# Mutations in a minibinder against the DTX2 WWE domain

The target is the WWE domain of the human probable E3 ubiquitin-protein ligase DTX2.

Target sequence: HLFPQHSAPGRGVVWEWLSDDGSWTAYEASVCDYLEQQVARGNQLVDLAPLGYNYTVNYTTHTQTNKTSSFCRSVRR

Starting binder: DEEAAEEAAEAAAGDVELSEEELRQIRRFGRELARYLRRNRSRMSLPLRMNIRDTLAYYKQLRKSRSARARRRLLRVLRKVRRAVLAQ

Co-folded model of the target and the binder:
């Protein structure tokens, strides 16, 4: 069966953050959708506050930054 | 407000050493947040859960630091997240 052998093209883009044990953890689908929306608008630094999260994601440095602590985690698409 | 006052106090303190009480609060609040996460993970909003996980990672990174500035920032962060937990 062809579906779902891979993530769907386009809207199925998954963003991940690097967890403390070195594994990559997927963001929730709503966050992935929001990040893709902001990329499409050309935004380089995205604030996740509208989704209730205390983070910014920087597409240039590939980092997620906690706005309270400045603690950073790597992010990939 | 309280958050802004705490940030200003942190900046004003610079490299001033933390009191024994402040050091005890760092340890106590770190343990409290870890316990809260373990006991409430399934009933906690995802944004709060992830913020607590980040805070505990930050705590683990910095609790061995000898920098007063870093420890004072850690204490401010622990207090802020603890307040968010208590507001649940």

All structures and binding outcomes described here are computed, not measured.

## P47M + R73L

The mutant P47M + R73L ranks lower than the starting binder, which remains the template, the best design so far. Binder P47, in helix 3, rests against target G52 and Y53, while binder R73, in helix 4, has no consistent partner. The mutant cannot be placed reliably, so its contacts offer no explanation.

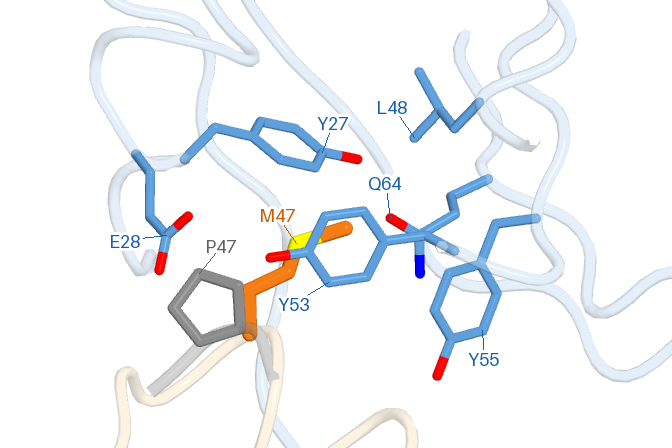
P47M near target Y53 and Y55, with the template overlaid on the mutant pose (old side chain gray, new orange, target residues blue). Here and below, any dashes link polar atoms that lie close in one sampled model; a bond that most other predictions lack is treated as absent in the text.

## D54V + K80T

Predicted affinity is lower with D54V + K80T. Binder D54, in helix 3, hydrogen-bonds to target Y55 and N66 and forms a salt bridge with target R73; binder K80, in helix 4, touches target T68. The new pose is uncertain, but valine's inability to make those polar bonds is a plausible cause.

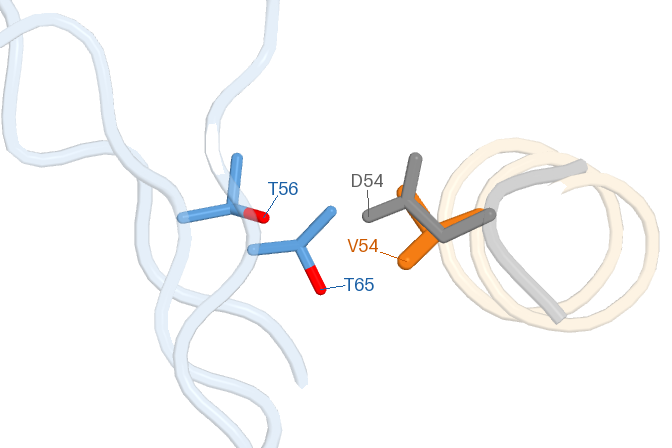
D54V with target T56 and T65, the template overlaid on the mutant pose.

## E7A + L46R

E7A + L46R gives a better predicted binder and becomes the template. In helix 3, arginine keeps leucine's packing against target E28 and Y53 and adds a salt bridge to E28. This pairing may help, although it is not separated from the helix 1 mutation, where neither residue steadily touches the target.

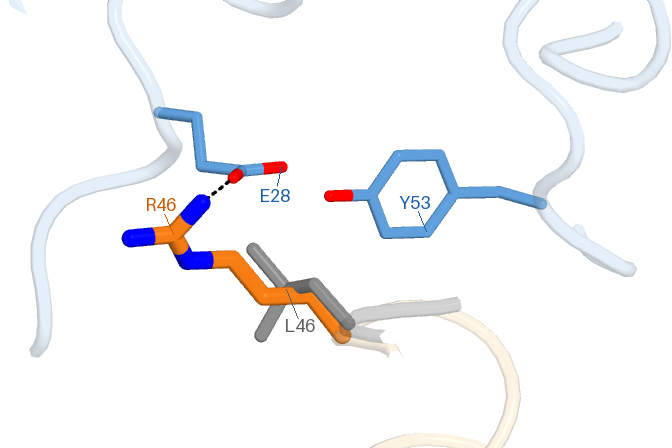
L46R beside target E28 and Y53.

## R46Y + M50Y

The modelled interface deteriorates with R46Y + M50Y. Tyrosine cannot reproduce binder R46's salt bridge to target E28, and a rigid ring may fit poorly where flexible M50, also in helix 3, meets target W17 and Y55. No dependable pose emerges to support either explanation.

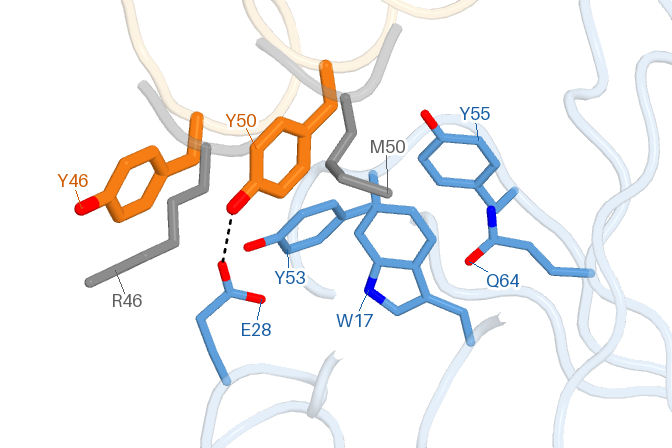
R46Y + M50Y among target W17, E28, Y53 and Y55.

## M50Q

M50Q leaves predicted affinity about the same and is not retained. Methionine lies against target W17 and Y55, whereas glutamine lies against Y53 and Y55, with a backbone hydrogen bond to the latter. Binder R46 loses target Y53, while binder R73 bonds to the target S69 backbone, so gains and losses may cancel.

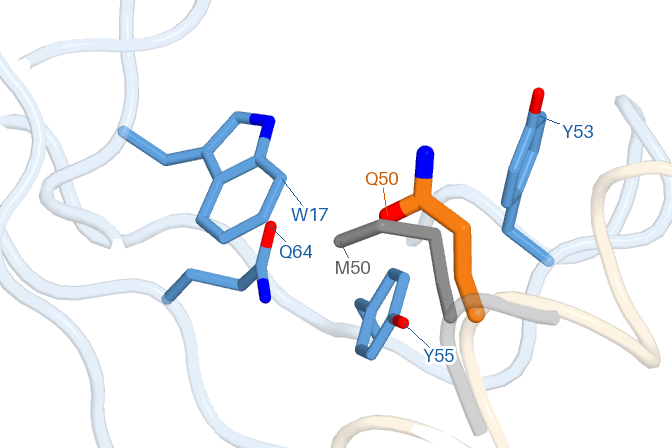
M50Q with target W17, Y53 and Y55.

## E32R + A57Q

E32R + A57Q ranks slightly lower. Binder position 32, in helix 2, has no lasting target contact with either charge. In helix 3, Q57 keeps alanine's contact with target F71 and also reaches target D20. The added packing does not explain the small decline.

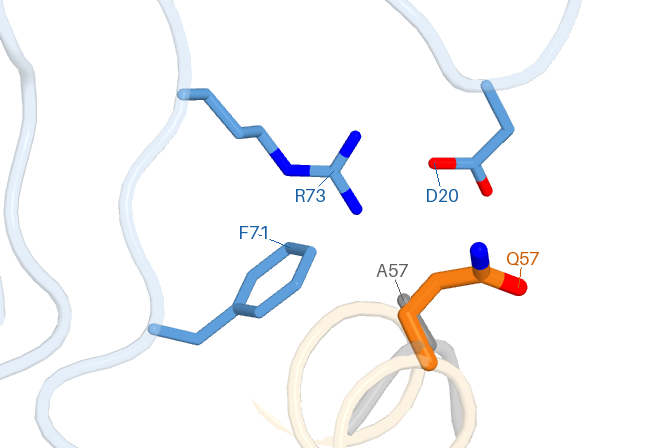
A57Q near target D20, F71 and R73.

## N51E

With N51E, the modelled interaction gets far stronger, and this mutant becomes the template. In helix 3, glutamate preserves asparagine's hydrogen bond to target N66 and adds both packing and hydrogen bonding with target N54. A longer polar side chain probably reaches this polar patch more comfortably.

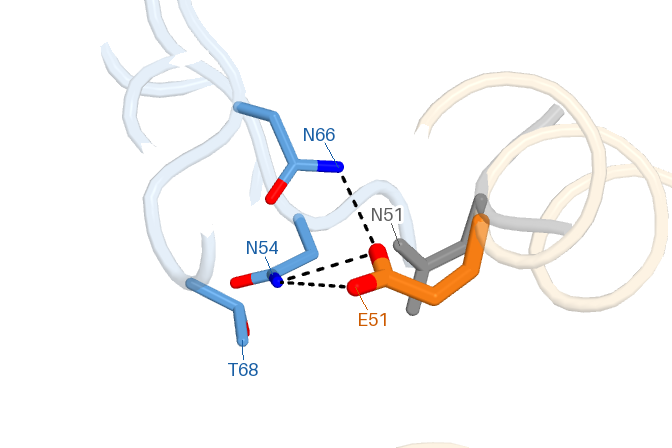
N51E beside target N54, N66 and T68.

## R41I

R41I ranks about level with the template and is not kept. Neither residue at this helix 2 position engages the target consistently. Binder R73 loses a hydrogen bond to target S70, at little apparent cost.

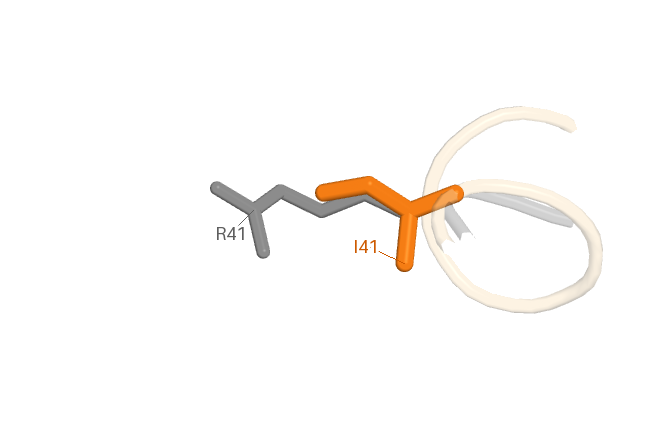
R41I, with no target residue near enough to show.

## E3D + Y58L

The modelled interface improves with E3D + Y58L, and both mutations carry forward. In helix 3, leucine keeps tyrosine's contact with target F71 but gives up S69; binder position 3, in helix 1, still has no regular partner. The smaller L58 may let its helix settle differently, since binder R46, M50 and E51 gain contacts with target A26, Y53 and Y55, respectively. Neither mutation is tested alone.

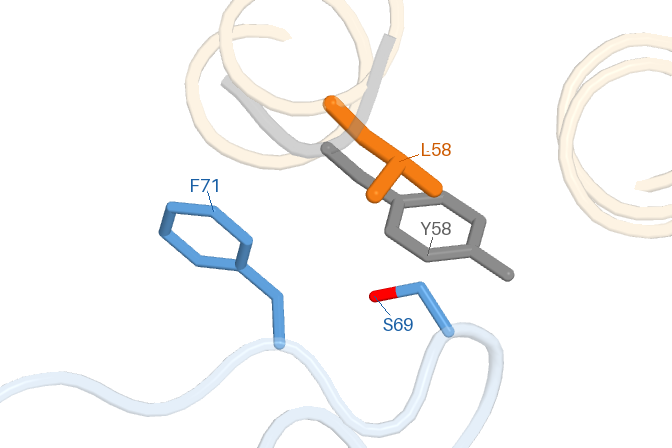
Y58L beside target S69 and F71.

## R41I + E51N

R41I + E51N is a far poorer predicted binder. Asparagine still bonds to target N66 and Y55 but loses N54, and binder position 41 remains out of steady contact. Since R41I alone is roughly neutral, the shortened side chain at 51 is the likely cause.

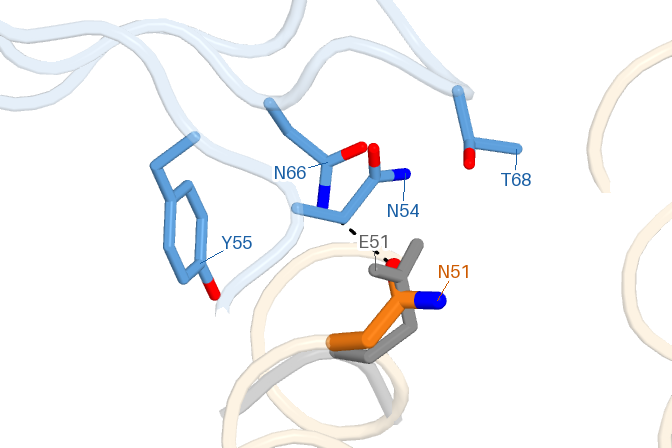
E51N with target N54, Y55 and N66.

## D54I

Predicted affinity is far lower with D54I. Isoleucine cannot supply aspartate's hydrogen bonds to target Y55 and N66 or its salt bridge to target R73. Although the pose is unresolved, this single mutation suggests that hydrophobic bulk is no substitute for that polar network.

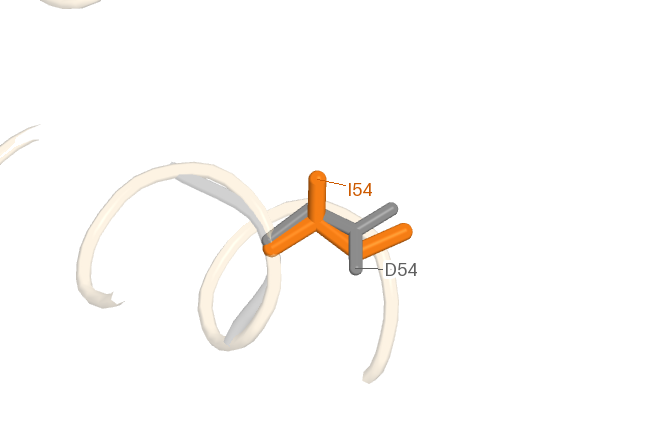
D54I, with the template overlaid on the mutant pose and no target residue within drawing range.

## R46E + E51N

The modelled interaction gets weaker with R46E + E51N. Binder E46 loses arginine's hydrogen bond to the target A26 backbone and puts a negative charge beside target E28, while binder N51 again lacks the bond to target N54. Repulsion may contribute, but E51N could account for the decline by itself.

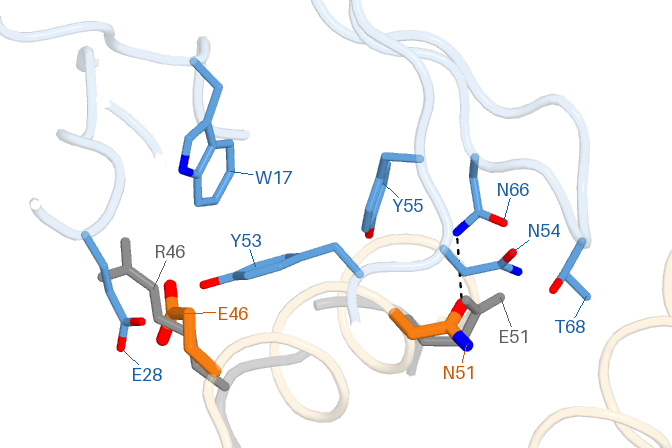
R46E + E51N with target E28, Y53, N54 and N66.

## P47Y + A57W

P47Y + A57W ranks far lower. Large aromatic rings replace compact binder residues: proline against target G52 and Y53, and alanine against target F71. Crowding is a reasonable inference, but without a trustworthy pose it cannot be traced to either site.

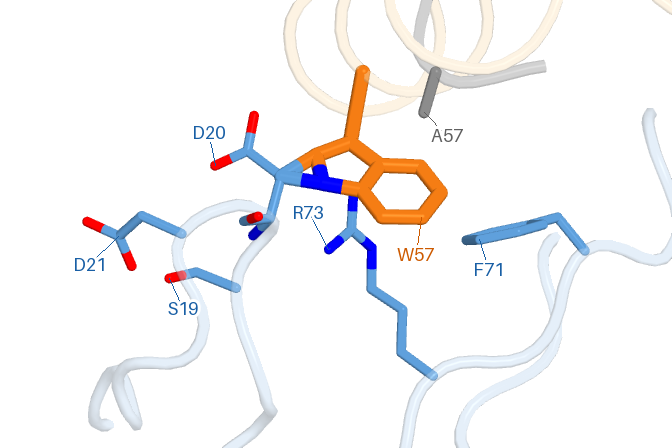
A57W near target D20, F71 and R73.

## E51M + S65T

The modelled interface deteriorates sharply with E51M + S65T, and the binder's placement becomes uncertain. Binder S65 sits in a loop without a stable target contact. Suspicion therefore falls on methionine, which has length but lacks the polar tip that E51 presents to target N54 and N66.

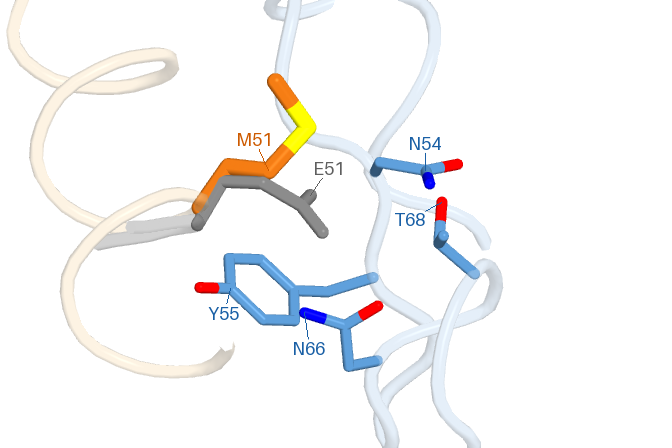
E51M beside target N54, Y55 and N66.

## E51Q + R53E

Predicted affinity is higher with E51Q + R53E, which becomes the template. Glutamine keeps the bonds to target N66 and Y55 and packs against Y55, while target N54 now bonds to binder D3 instead. In helix 3, binder R53 only grazes target R73, and E53 only grazes target W17, D20 and R73. Removing a positive charge near that arginine may help, but the mutations' contributions cannot be separated.

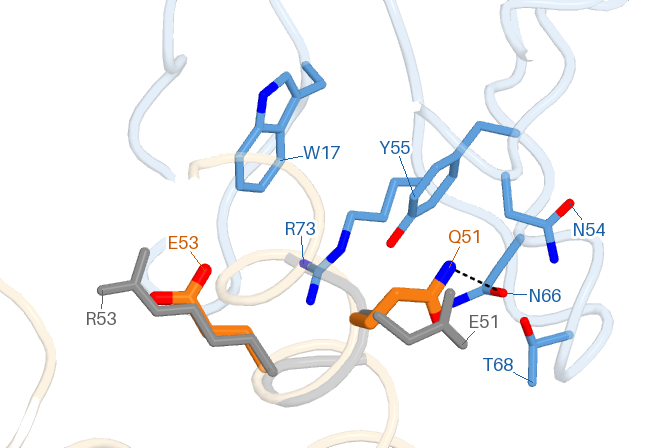
E51Q + R53E with target W17, N54, Y55, N66 and R73.

## R46L + A57Q

R46L + A57Q makes little difference to the ranking, so the template stands. Leucine trades the hydrogen bond to target A26 for packing against target W17, and glutamine adds a hydrogen bond to target D20. Losses elsewhere, including binder L58's contact with target F71, may offset these gains.

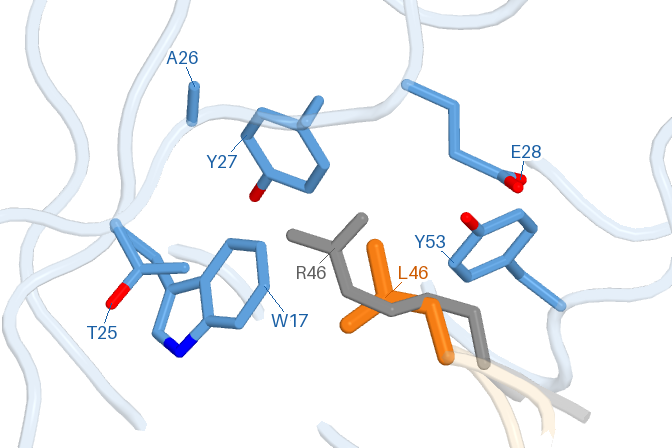
R46L among target W17, A26, E28 and Y53.

## D3T + P47Q

The modelled interaction gets much weaker with D3T + P47Q. Threonine loses aspartate's hydrogen bond to target N54 and its contact with K67. Glutamine keeps proline's contact with target Y53 but not G52, and binder R46, M50 and L58 also lose packing. Helix 3 may be seated less well, though either mutation could be responsible.

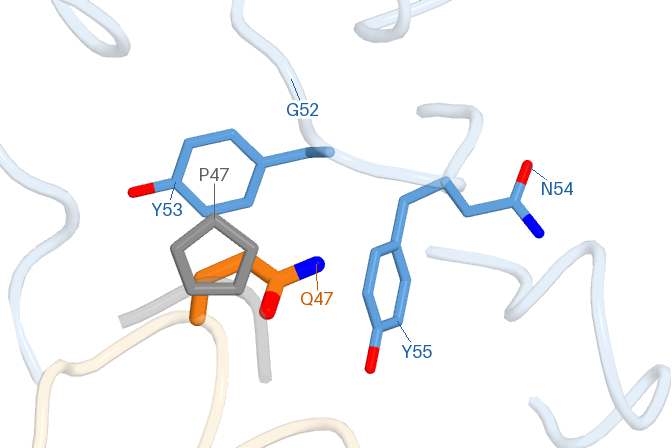
P47Q beside target G52, Y53, N54 and Y55.

## A57M + L58W

A57M + L58W yields a poorer predicted binder. Both larger residues still touch target F71, and methionine also reaches target D20, but binder D3 loses its bond to target N54. Extra bulk around F71 may shift the binder unfavorably.

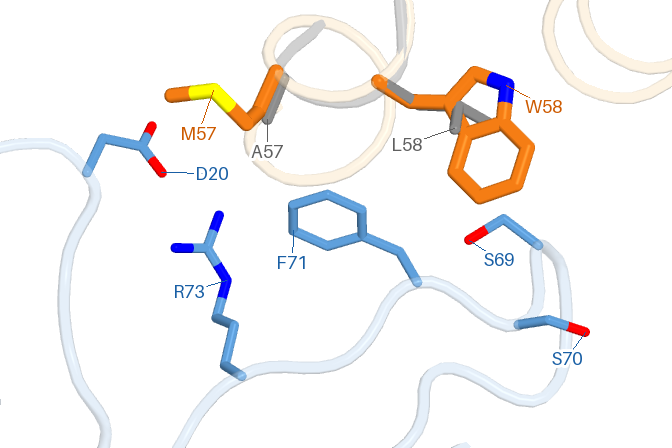
A57M + L58W near target D20, S69 and F71.

## D54N + L58V

D54N + L58V ranks far lower, with no reliable bound arrangement. Asparagine resembles aspartate in shape but lacks the charge that pairs with target R73, and valine shortens the side chain facing target F71. Loss of the charge would fit the other mutants at binder position 54, although L58V may contribute.

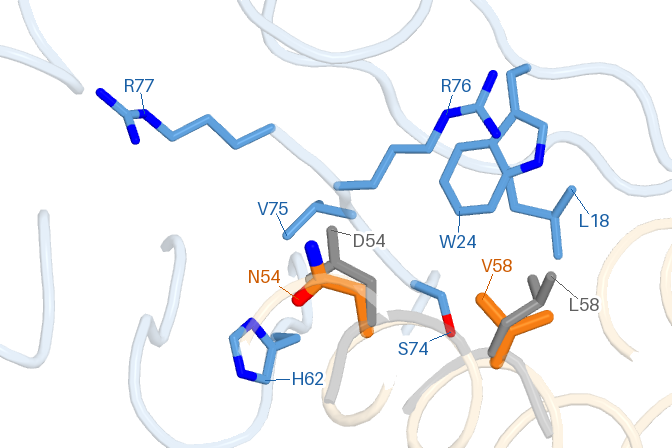
D54N + L58V with target L18, W24, H62 and S74 to R77, the template overlaid on the mutant pose.

## What the predictions favor

The best design is the template reached with E51Q + R53E. It differs from the start by E3D + E7A + L46R + N51Q + R53E + Y58L, ranks far higher, and has a confidently predicted interface.

Final binder: DEDAAEAAAEAAAGDVELSEEELRQIRRFGRELARYLRRNRSRMSRPLRMQIEDTLALYKQLRKSRSARARRRLLRVLRKVRRAVLAQ

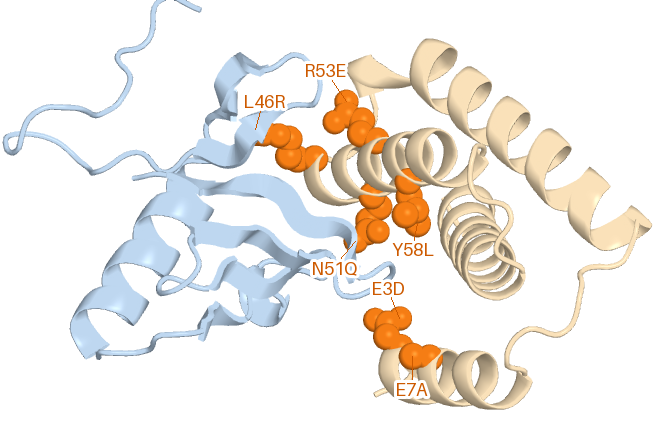
The final complex, with the target pale blue, the binder pale orange and side chains that differ from the start as orange spheres.

Binder helix 3 carries the modelled interface, supported by helix 4 against target T68 and S69 and by binder D3 against target N54 and K67. The predictions most clearly favor aspartate at binder position 54, linking target Y55, N66 and R73, and a long polar residue, glutamate or glutamine, at 51, bonding to target N66.

Around this polar center, they favor modestly sized binder residues: P47 against target G52 and Y53, and A57 and L58 against target F71. Binder position 50 accepts methionine or glutamine against the target's aromatic rings. Arginine suits position 46 beside target E28, although leucine ranks similarly when paired with A57Q, and glutamate is compatible with the peripheral position 53.

The predictions argue against removing the charge at binder position 54 and against a short or nonpolar residue at 51. On the weaker evidence of paired mutations, they also discourage replacing P47, placing an acid at 46, or introducing large aromatic rings at 46, 50, 57 or 58.